# Shaping a minibinder against a TetR family regulator

A methionine flanked by others on the same helix gave this site its character: a greasy, pliable patch edged with charged side chains. It belonged to the target, a TetR family transcriptional regulator (Firmicutes type C-terminal domain-containing protein) from [Ruminococcus] lactaris. No binder here was made or tested; all structures and outcomes were computed.

Target sequence, possibly a single domain: MNTKNNQRYRDMEGMMNDLEEYLSGELLQVVEEWIKYNGSKSIFLPYLRYIKEHQYVYQVTLSNRKALPIKKSFQPLLEHLIFPLCRTAQITDEEELLYYNVYFQSGITMVLKCWIENGCKKSDEEMNVILMNCVPMISECQRIIDVSENI

Starting minibinder, 93 residues: SPSMLYSSAGLEALRLIFEIALANIEKLDPNDEKEKAPVELLKLLDQYIEARKSPDPEKKKKEVFKKIIKHVDENPIPLLKYLEENYAKWAAQ

Backbone model:
Amino acid sequence: MNTKNNQRYRDMEGMMNDLEEYLSGELLQVVEEWIKYNGSKSIFLPYLRYIKEHQYVYQVTLSNRKALPIKKSFQPLLEHLIFPLCRTAQITDEEELLYYNVYFQSGITMVLKCWIENGCKKSDEEMNVILMNCVPMISECQRIIDVSENI
Amino acid sequence: SPSMLYSSAGLEALRLIFEIALANIEKLDPNDEKEKAPVELLKLLDQYIEARKSPDPEKKKKEVFKKIIKHVDENPIPLLKYLEENYAKWAAQ
């Protein structure tokens, strides 16, 4: 396209990056308040309710995406669910935590995508239980340190 | 209730609406009910550009963001229909 239109697209891209940064704090605050009053056992409920309330947005946009929102949307899950579970299991190695984080974010995102594609038929309460059941497996894993010491 | 823009899906929808509206800027009719909401978004982009040049750009940008969020939250159906009806034509270009 011409130079004038190229500049408007660049300005729009810059605006969208700034807007996303501005908004990431708002979602984090909503989830942090939920956890404060309700504890971490229902940590997925604010996400599930949000998705169900906004199904049309997700239906319109999912055809062009492989996965749902990533880092910033999941930070409260990391801080209030995944990291405490790892800490209880005495997992503190940053590289190991990275691999568990990638695994859980990818799995949770794909389960949510499937739920949306099925029309959100299961309730948010049922989906919370399903997602919570996907998480506790960390506590059953053999630690890398224990393996090294046995060698 | 939380904005539809709190998600990447909502932000991606907004980005695509901007791209489509910019591609059709000469044809957009602010009196057409289907196009009022996209036209207002383009006006808000112009306000963002001016905010960036202001003496206090971070404060002025936030004022524009609040307007964008308000506009999107008040007009979700017109904006999403605009995207849905125009996406295939835009993508084929």

That methionine, the target's Met15, initially met the binder's Phe18, Leu45, Tyr48 and Ile68. Every replacement below was made in the binder, on the running best.

Mutant 1. Judged against the starting design, Tyr6Phe with Ala92Gln conferred improved predicted binding. In helix 1, Tyr6 had rested against the target's Leu23, Glu26 and Tyr50. The binder shifted, and Phe6, lacking the hydroxyl, found a nonpolar partner in target Val60. Binder Leu14 also reached that valine, while Ile69 gained target His54 and Val57. Position 92 made no lasting contact, so Phe6 seemed the likelier cause, though it was not isolated. Both replacements were carried forward.

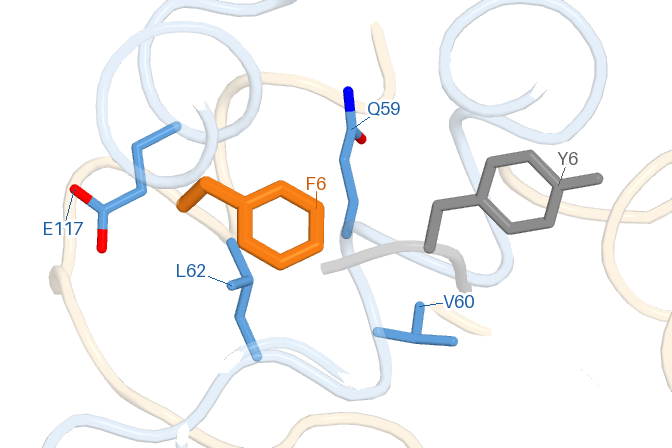
Tyr6Phe near target Gln59, Val60, Leu62 and Glu117 (blue), with the old side chain gray, the new one orange and the old binder overlaid on the new pose. Here and below, any dashes link polar atoms that lie close in one sampled model; the text follows the consensus of the predictions, so the two can differ.

Mutant 2. After Glu19Lys and Ile69Leu, the binder was predicted to bind more loosely. In helix 2, Lys19 kept target Met12 and traded Tyr9 for a salt bridge to Glu13. In helix 4, Ile69 had spanned the target's Tyr22, Leu23, His54 and Val57, but the differently branched leucine kept only Leu23. The lost packing may have outweighed the new charge pair.

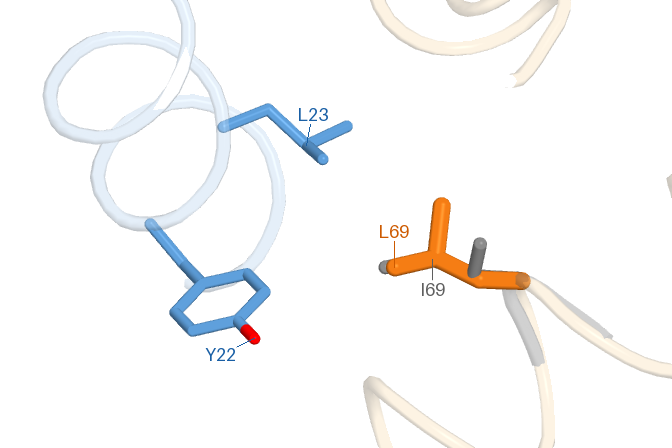
Ile69Leu, overlaid in the new pose, with target Tyr22 and Leu23.

Mutant 3. With Leu45Val present, the binder's modelled hold loosened. Leu45, in helix 3, had touched the target's Asp11, Met12 and Met15, whereas valine reached only Met15 and the pose moved. One carbon shorter, it probably could not cover the methionine patch.

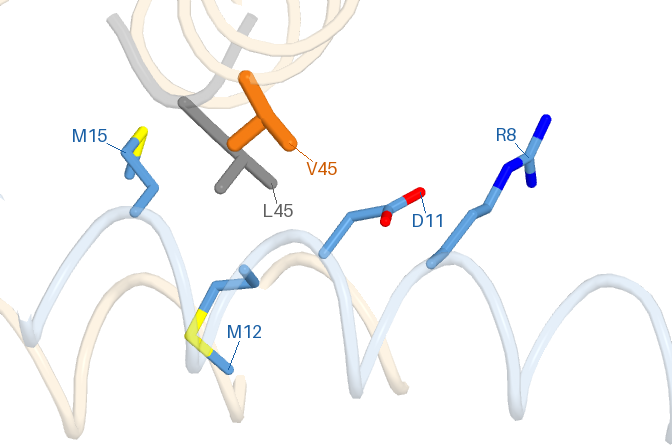
Leu45Val with target Arg8, Asp11, Met12 and Met15.

Mutant 4. Against the running best, Tyr48Met with Ile69Phe conferred greatly diminished predicted binding. In helix 3, Met48 still lay on target Met15 but lost the tyrosine's packing and hydrogen bond with Asp18. The bulky Phe69 settled on target Leu19, Tyr22 and Leu23, leaving His54 and Val57. Either loss could have mattered.

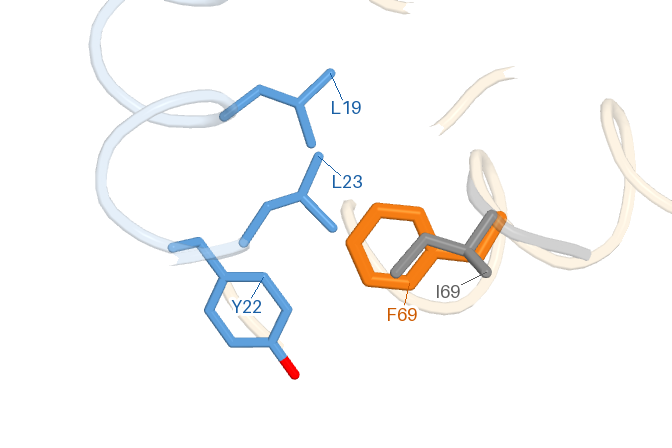
Ile69Phe, overlaid in the new pose, with target Leu19, Tyr22 and Leu23.

Mutant 5. After Phe6Ser and Pro76Leu, looser binding was expected. The small, polar Ser6 left target Val60 and only grazed the surface around Leu23. In helix 5, Pro76 had leaned on target Tyr56, while leucine found no stable partner. Both positions thus gave up nonpolar packing as the binder moved.

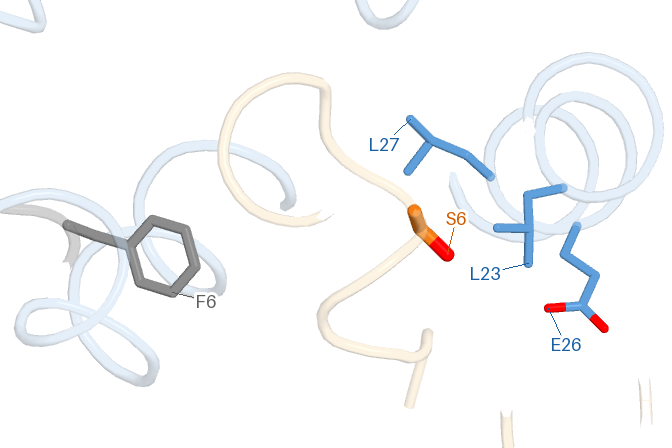
Phe6Ser, overlaid in the new pose, with target Leu23, Glu26 and Leu27.

Mutant 6. With Phe6Thr and Lys61Gln in place, the predicted hold loosened. Thr6 lost the ring's contact with target Val60, and neutral Gln61, in helix 4, could not replace the lysine's salt bridge to target Asp18. The pose held, suggesting that one or both local losses were responsible.

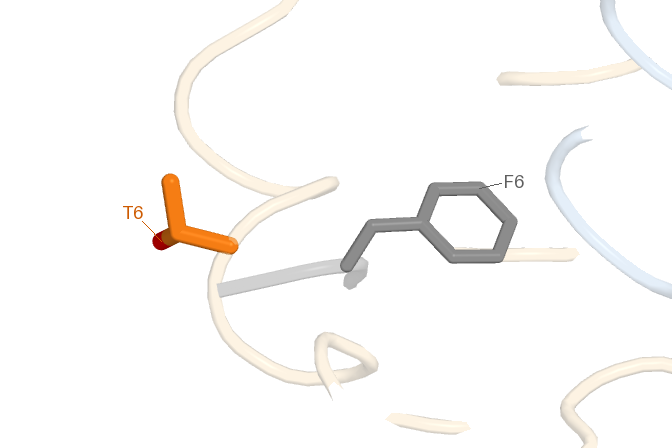
Phe6Thr in overlay, with no target residue near enough to draw.

Mutant 7. Judged against the running best, Ile69Leu with Asp73Ser diminished computed binding. Leu69 this time retained target Tyr22, Leu23 and Val57 but again missed His54. A turn along helix 4, Ser73 exchanged the aspartate's hydrogen bond to that histidine for contact with target Tyr56. Releasing the histidine at both positions plausibly contributed.

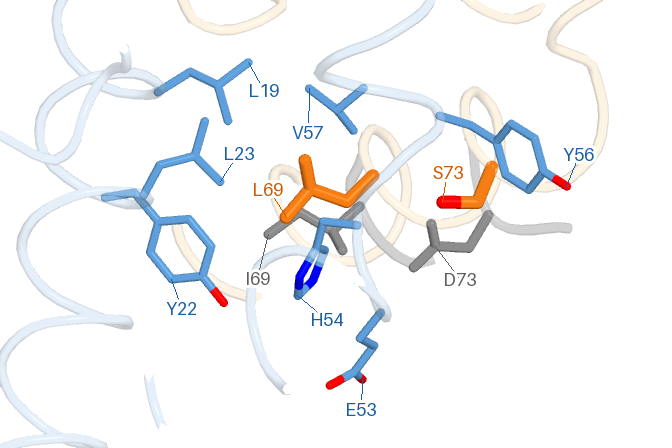
Ile69Leu and Asp73Ser with target residues including Tyr22, Leu23, His54, Tyr56 and Val57.

Mutant 8. After Tyr48Phe and Ile49Leu, the binder was predicted to bind less tightly. Phe48 stayed on target Met15 but, without a hydroxyl, lost Asp18, while Leu49 touched target Asp11 as isoleucine had. The missing hydrogen bond was the natural suspect, although the second replacement and a shifted pose left that unproven.

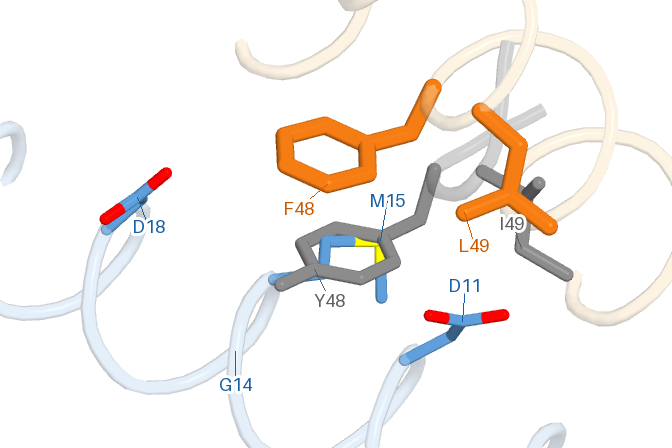
Tyr48Phe and Ile49Leu with target Asp11, Gly14, Met15 and Asp18.

Mutant 9. Once Leu11Arg was present, the modelled hold tightened greatly. Position 11, in the loop between helices 1 and 2, only brushed target Leu62 before and after, so its own contacts did not explain the gain. Elsewhere, binder Leu45 and Ile49 both picked up target Arg8. Arginine may have suited a largely exposed position better than leucine did. This mutant became the running best.

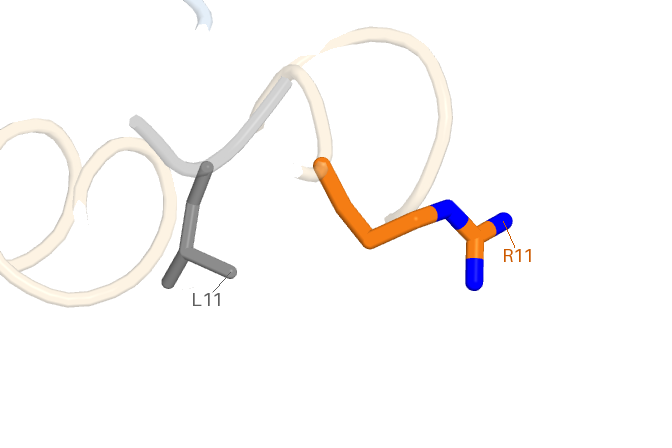
Leu11Arg in overlay, with no target residue within drawing range.

Mutant 10. Against the running best, Ser8His with Ile49Glu conferred essentially no change in predicted binding. His8, in helix 1, lost a faint contact with target Asn64. Glu49 merely skimmed target Arg8, where isoleucine had pressed on both Arg8 and Asp11. New contacts may have compensated: binder Phe6 met target Glu117, and binder Gly10 formed a backbone hydrogen bond with target Asn64. Neither replacement was kept.

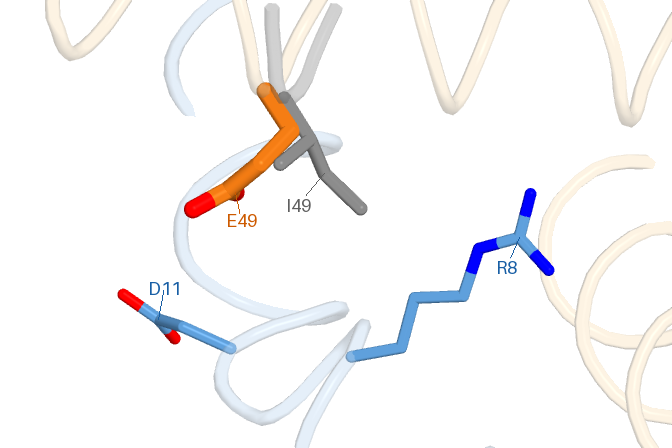
Ile49Glu with target Arg8 and Asp11.

Mutant 11. After Ala23Ile and Ile69Asn, much looser binding was predicted. In helix 2, Ile23 lost only the alanine's glancing touch on target Tyr9. Polar Asn69, however, gave up the target's whole cluster of Tyr22, Leu23, His54 and Val57, and the binder moved. That was probably the greater cost, since an amide is poorly matched to a mostly hydrophobic surface.

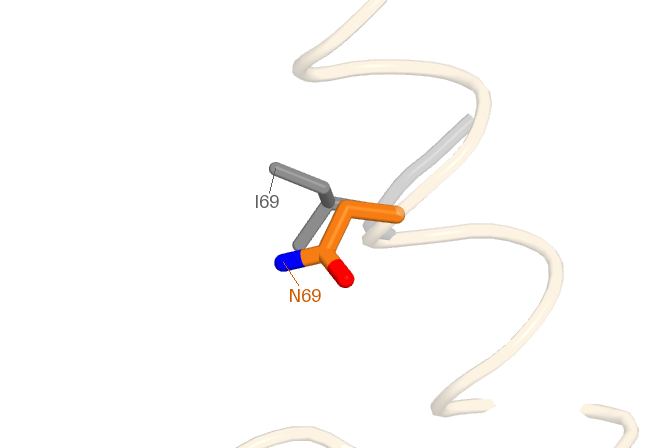
Ile69Asn in overlay, with no target residue close enough to show.

Mutant 12. With Ile49Val present, the computed hold loosened sharply. Valine kept target Asp11 but no longer reached Arg8, and the pose changed, taking binder Glu12 off target Thr61 and Ser63. Isoleucine's extra carbon may have steadied the arrangement. Yet Glu49 had been tolerated in mutant 10 with little contact to that arginine, so lost packing was an incomplete explanation.

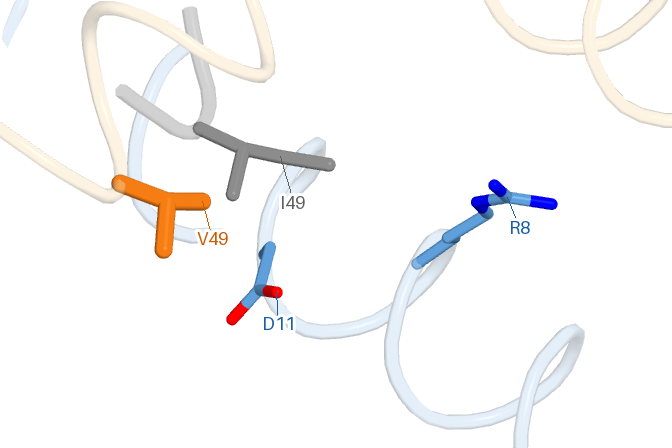
Ile49Val with target Arg8 and Asp11.

Mutant 13. Judged against the running best, Gly10Glu conferred diminished predicted binding. This loop glycine had lain lightly along the target's Ser63, Asn64 and Arg65. Glutamate made no lasting contact, and nearby binder Glu12 lost its packing on target Thr61 and its salt bridge to Lys66. The loop may have needed glycine's backbone freedom.

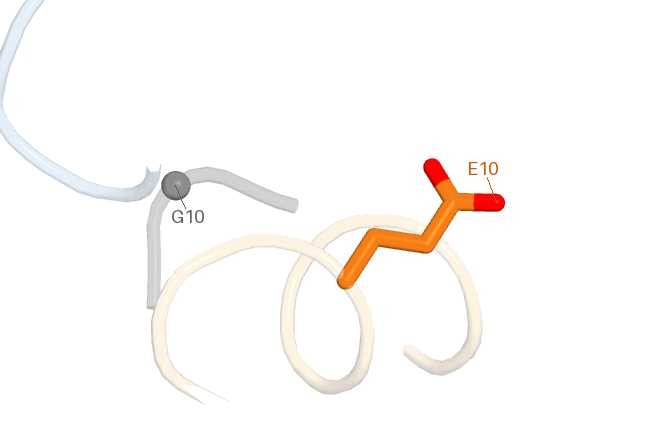
Gly10Glu in overlay, with no target residue near enough to draw.

Mutant 14. After Arg11Met and Ile49Val, the binder was expected to bind far more loosely. In an altered pose, Met11 lay against the target's Leu19, Glu20 and Leu23, much more contact than arginine had made, while Val49 again lost target Arg8. Because Ile49Val alone had caused a large drop, methionine's share was unclear, but its added contacts brought no rescue.

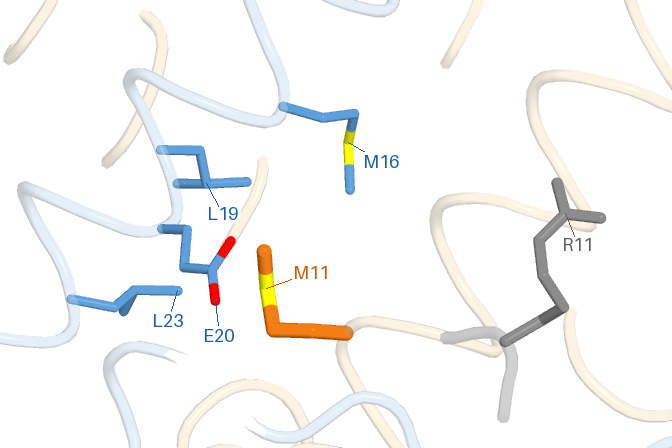
Arg11Met, overlaid in the new pose, with target Met16, Leu19, Glu20 and Leu23.

Mutant 15. With Gly10Ala in place, the predicted hold loosened greatly. Ala10 left the target's loop for a slight touch on Val57, the binder shifted, and its Glu12 again lost target Thr61 and Lys66. A methyl group cost more than glutamate had, which pointed to backbone shape more than to bulk or charge.

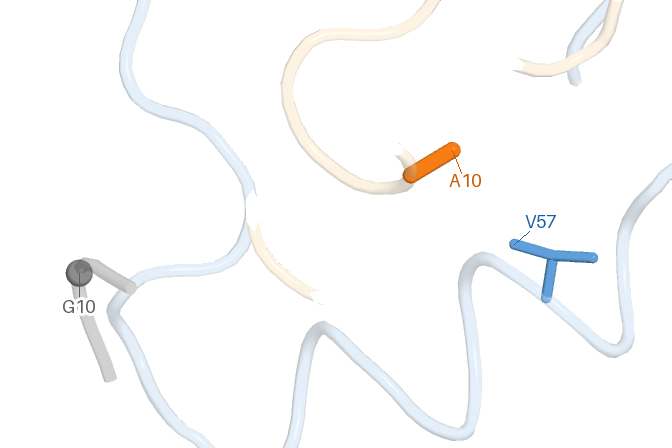
Gly10Ala, overlaid in the new pose, with target Val57.

Mutant 16. Against the running best, Asp46Asn with Phe65Thr conferred much weaker computed binding. Neutral Asn46, in helix 3, lost the salt bridge to target Arg8. In helix 4, Thr65 kept target Leu19 and Tyr22 but not Asp18, offering less surface than the ring. The pose moved, and the two effects could not be separated.

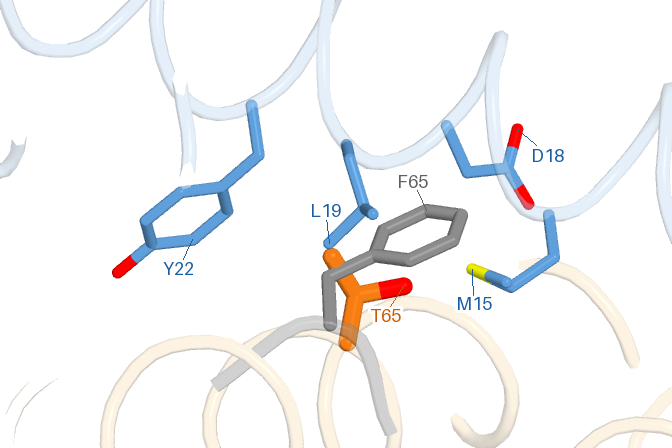
Phe65Thr with target Met15, Asp18, Leu19 and Tyr22.

The best design overall was mutant 9, which carried Tyr6Phe, Leu11Arg and Ala92Gln. It was predicted to bind far better than the start, with a confidently modelled interface.

Final sequence: SPSMLFSSAGREALRLIFEIALANIEKLDPNDEKEKAPVELLKLLDQYIEARKSPDPEKKKKEVFKKIIKHVDENPIPLLKYLEENYAKWAQQ

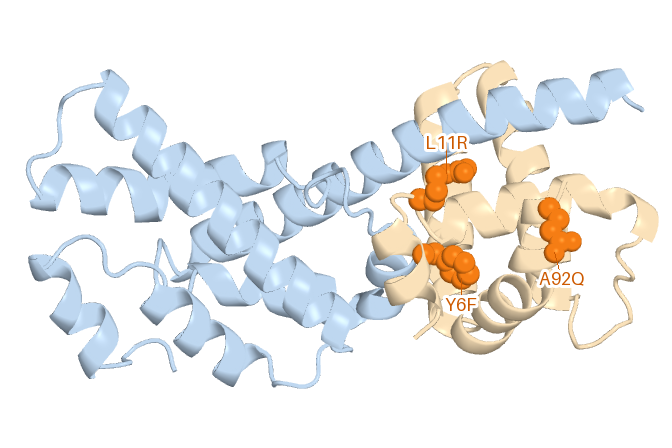
The final complex, with the target pale blue, the binder pale orange and side chains changed from the start as orange spheres.

The predictions favored a hydrophobic center with enough reach: binder Phe18 and Leu45 on the target's methionine patch, Phe65 on target Leu19 and Tyr22, and Ile69 bridging target Tyr22 and Leu23 to His54 and Val57. Around it lay complementary polar groups, with binder Asp46 facing target Arg8, Arg52 facing target Asp11, and Tyr48 and Lys61 facing target Asp18. Several of these roles rested on contacts or paired replacements only, as did the preference for Phe6.

Single replacements gave the firmest guidance, favoring glycine at binder position 10, arginine over leucine at 11, and leucine at 45 and isoleucine at 49 over valine. The predictions argued against shortening those hydrophobic side chains or adding any bulk at position 10 and, less directly, against replacing Ile69 or removing the partners of the target's charged residues.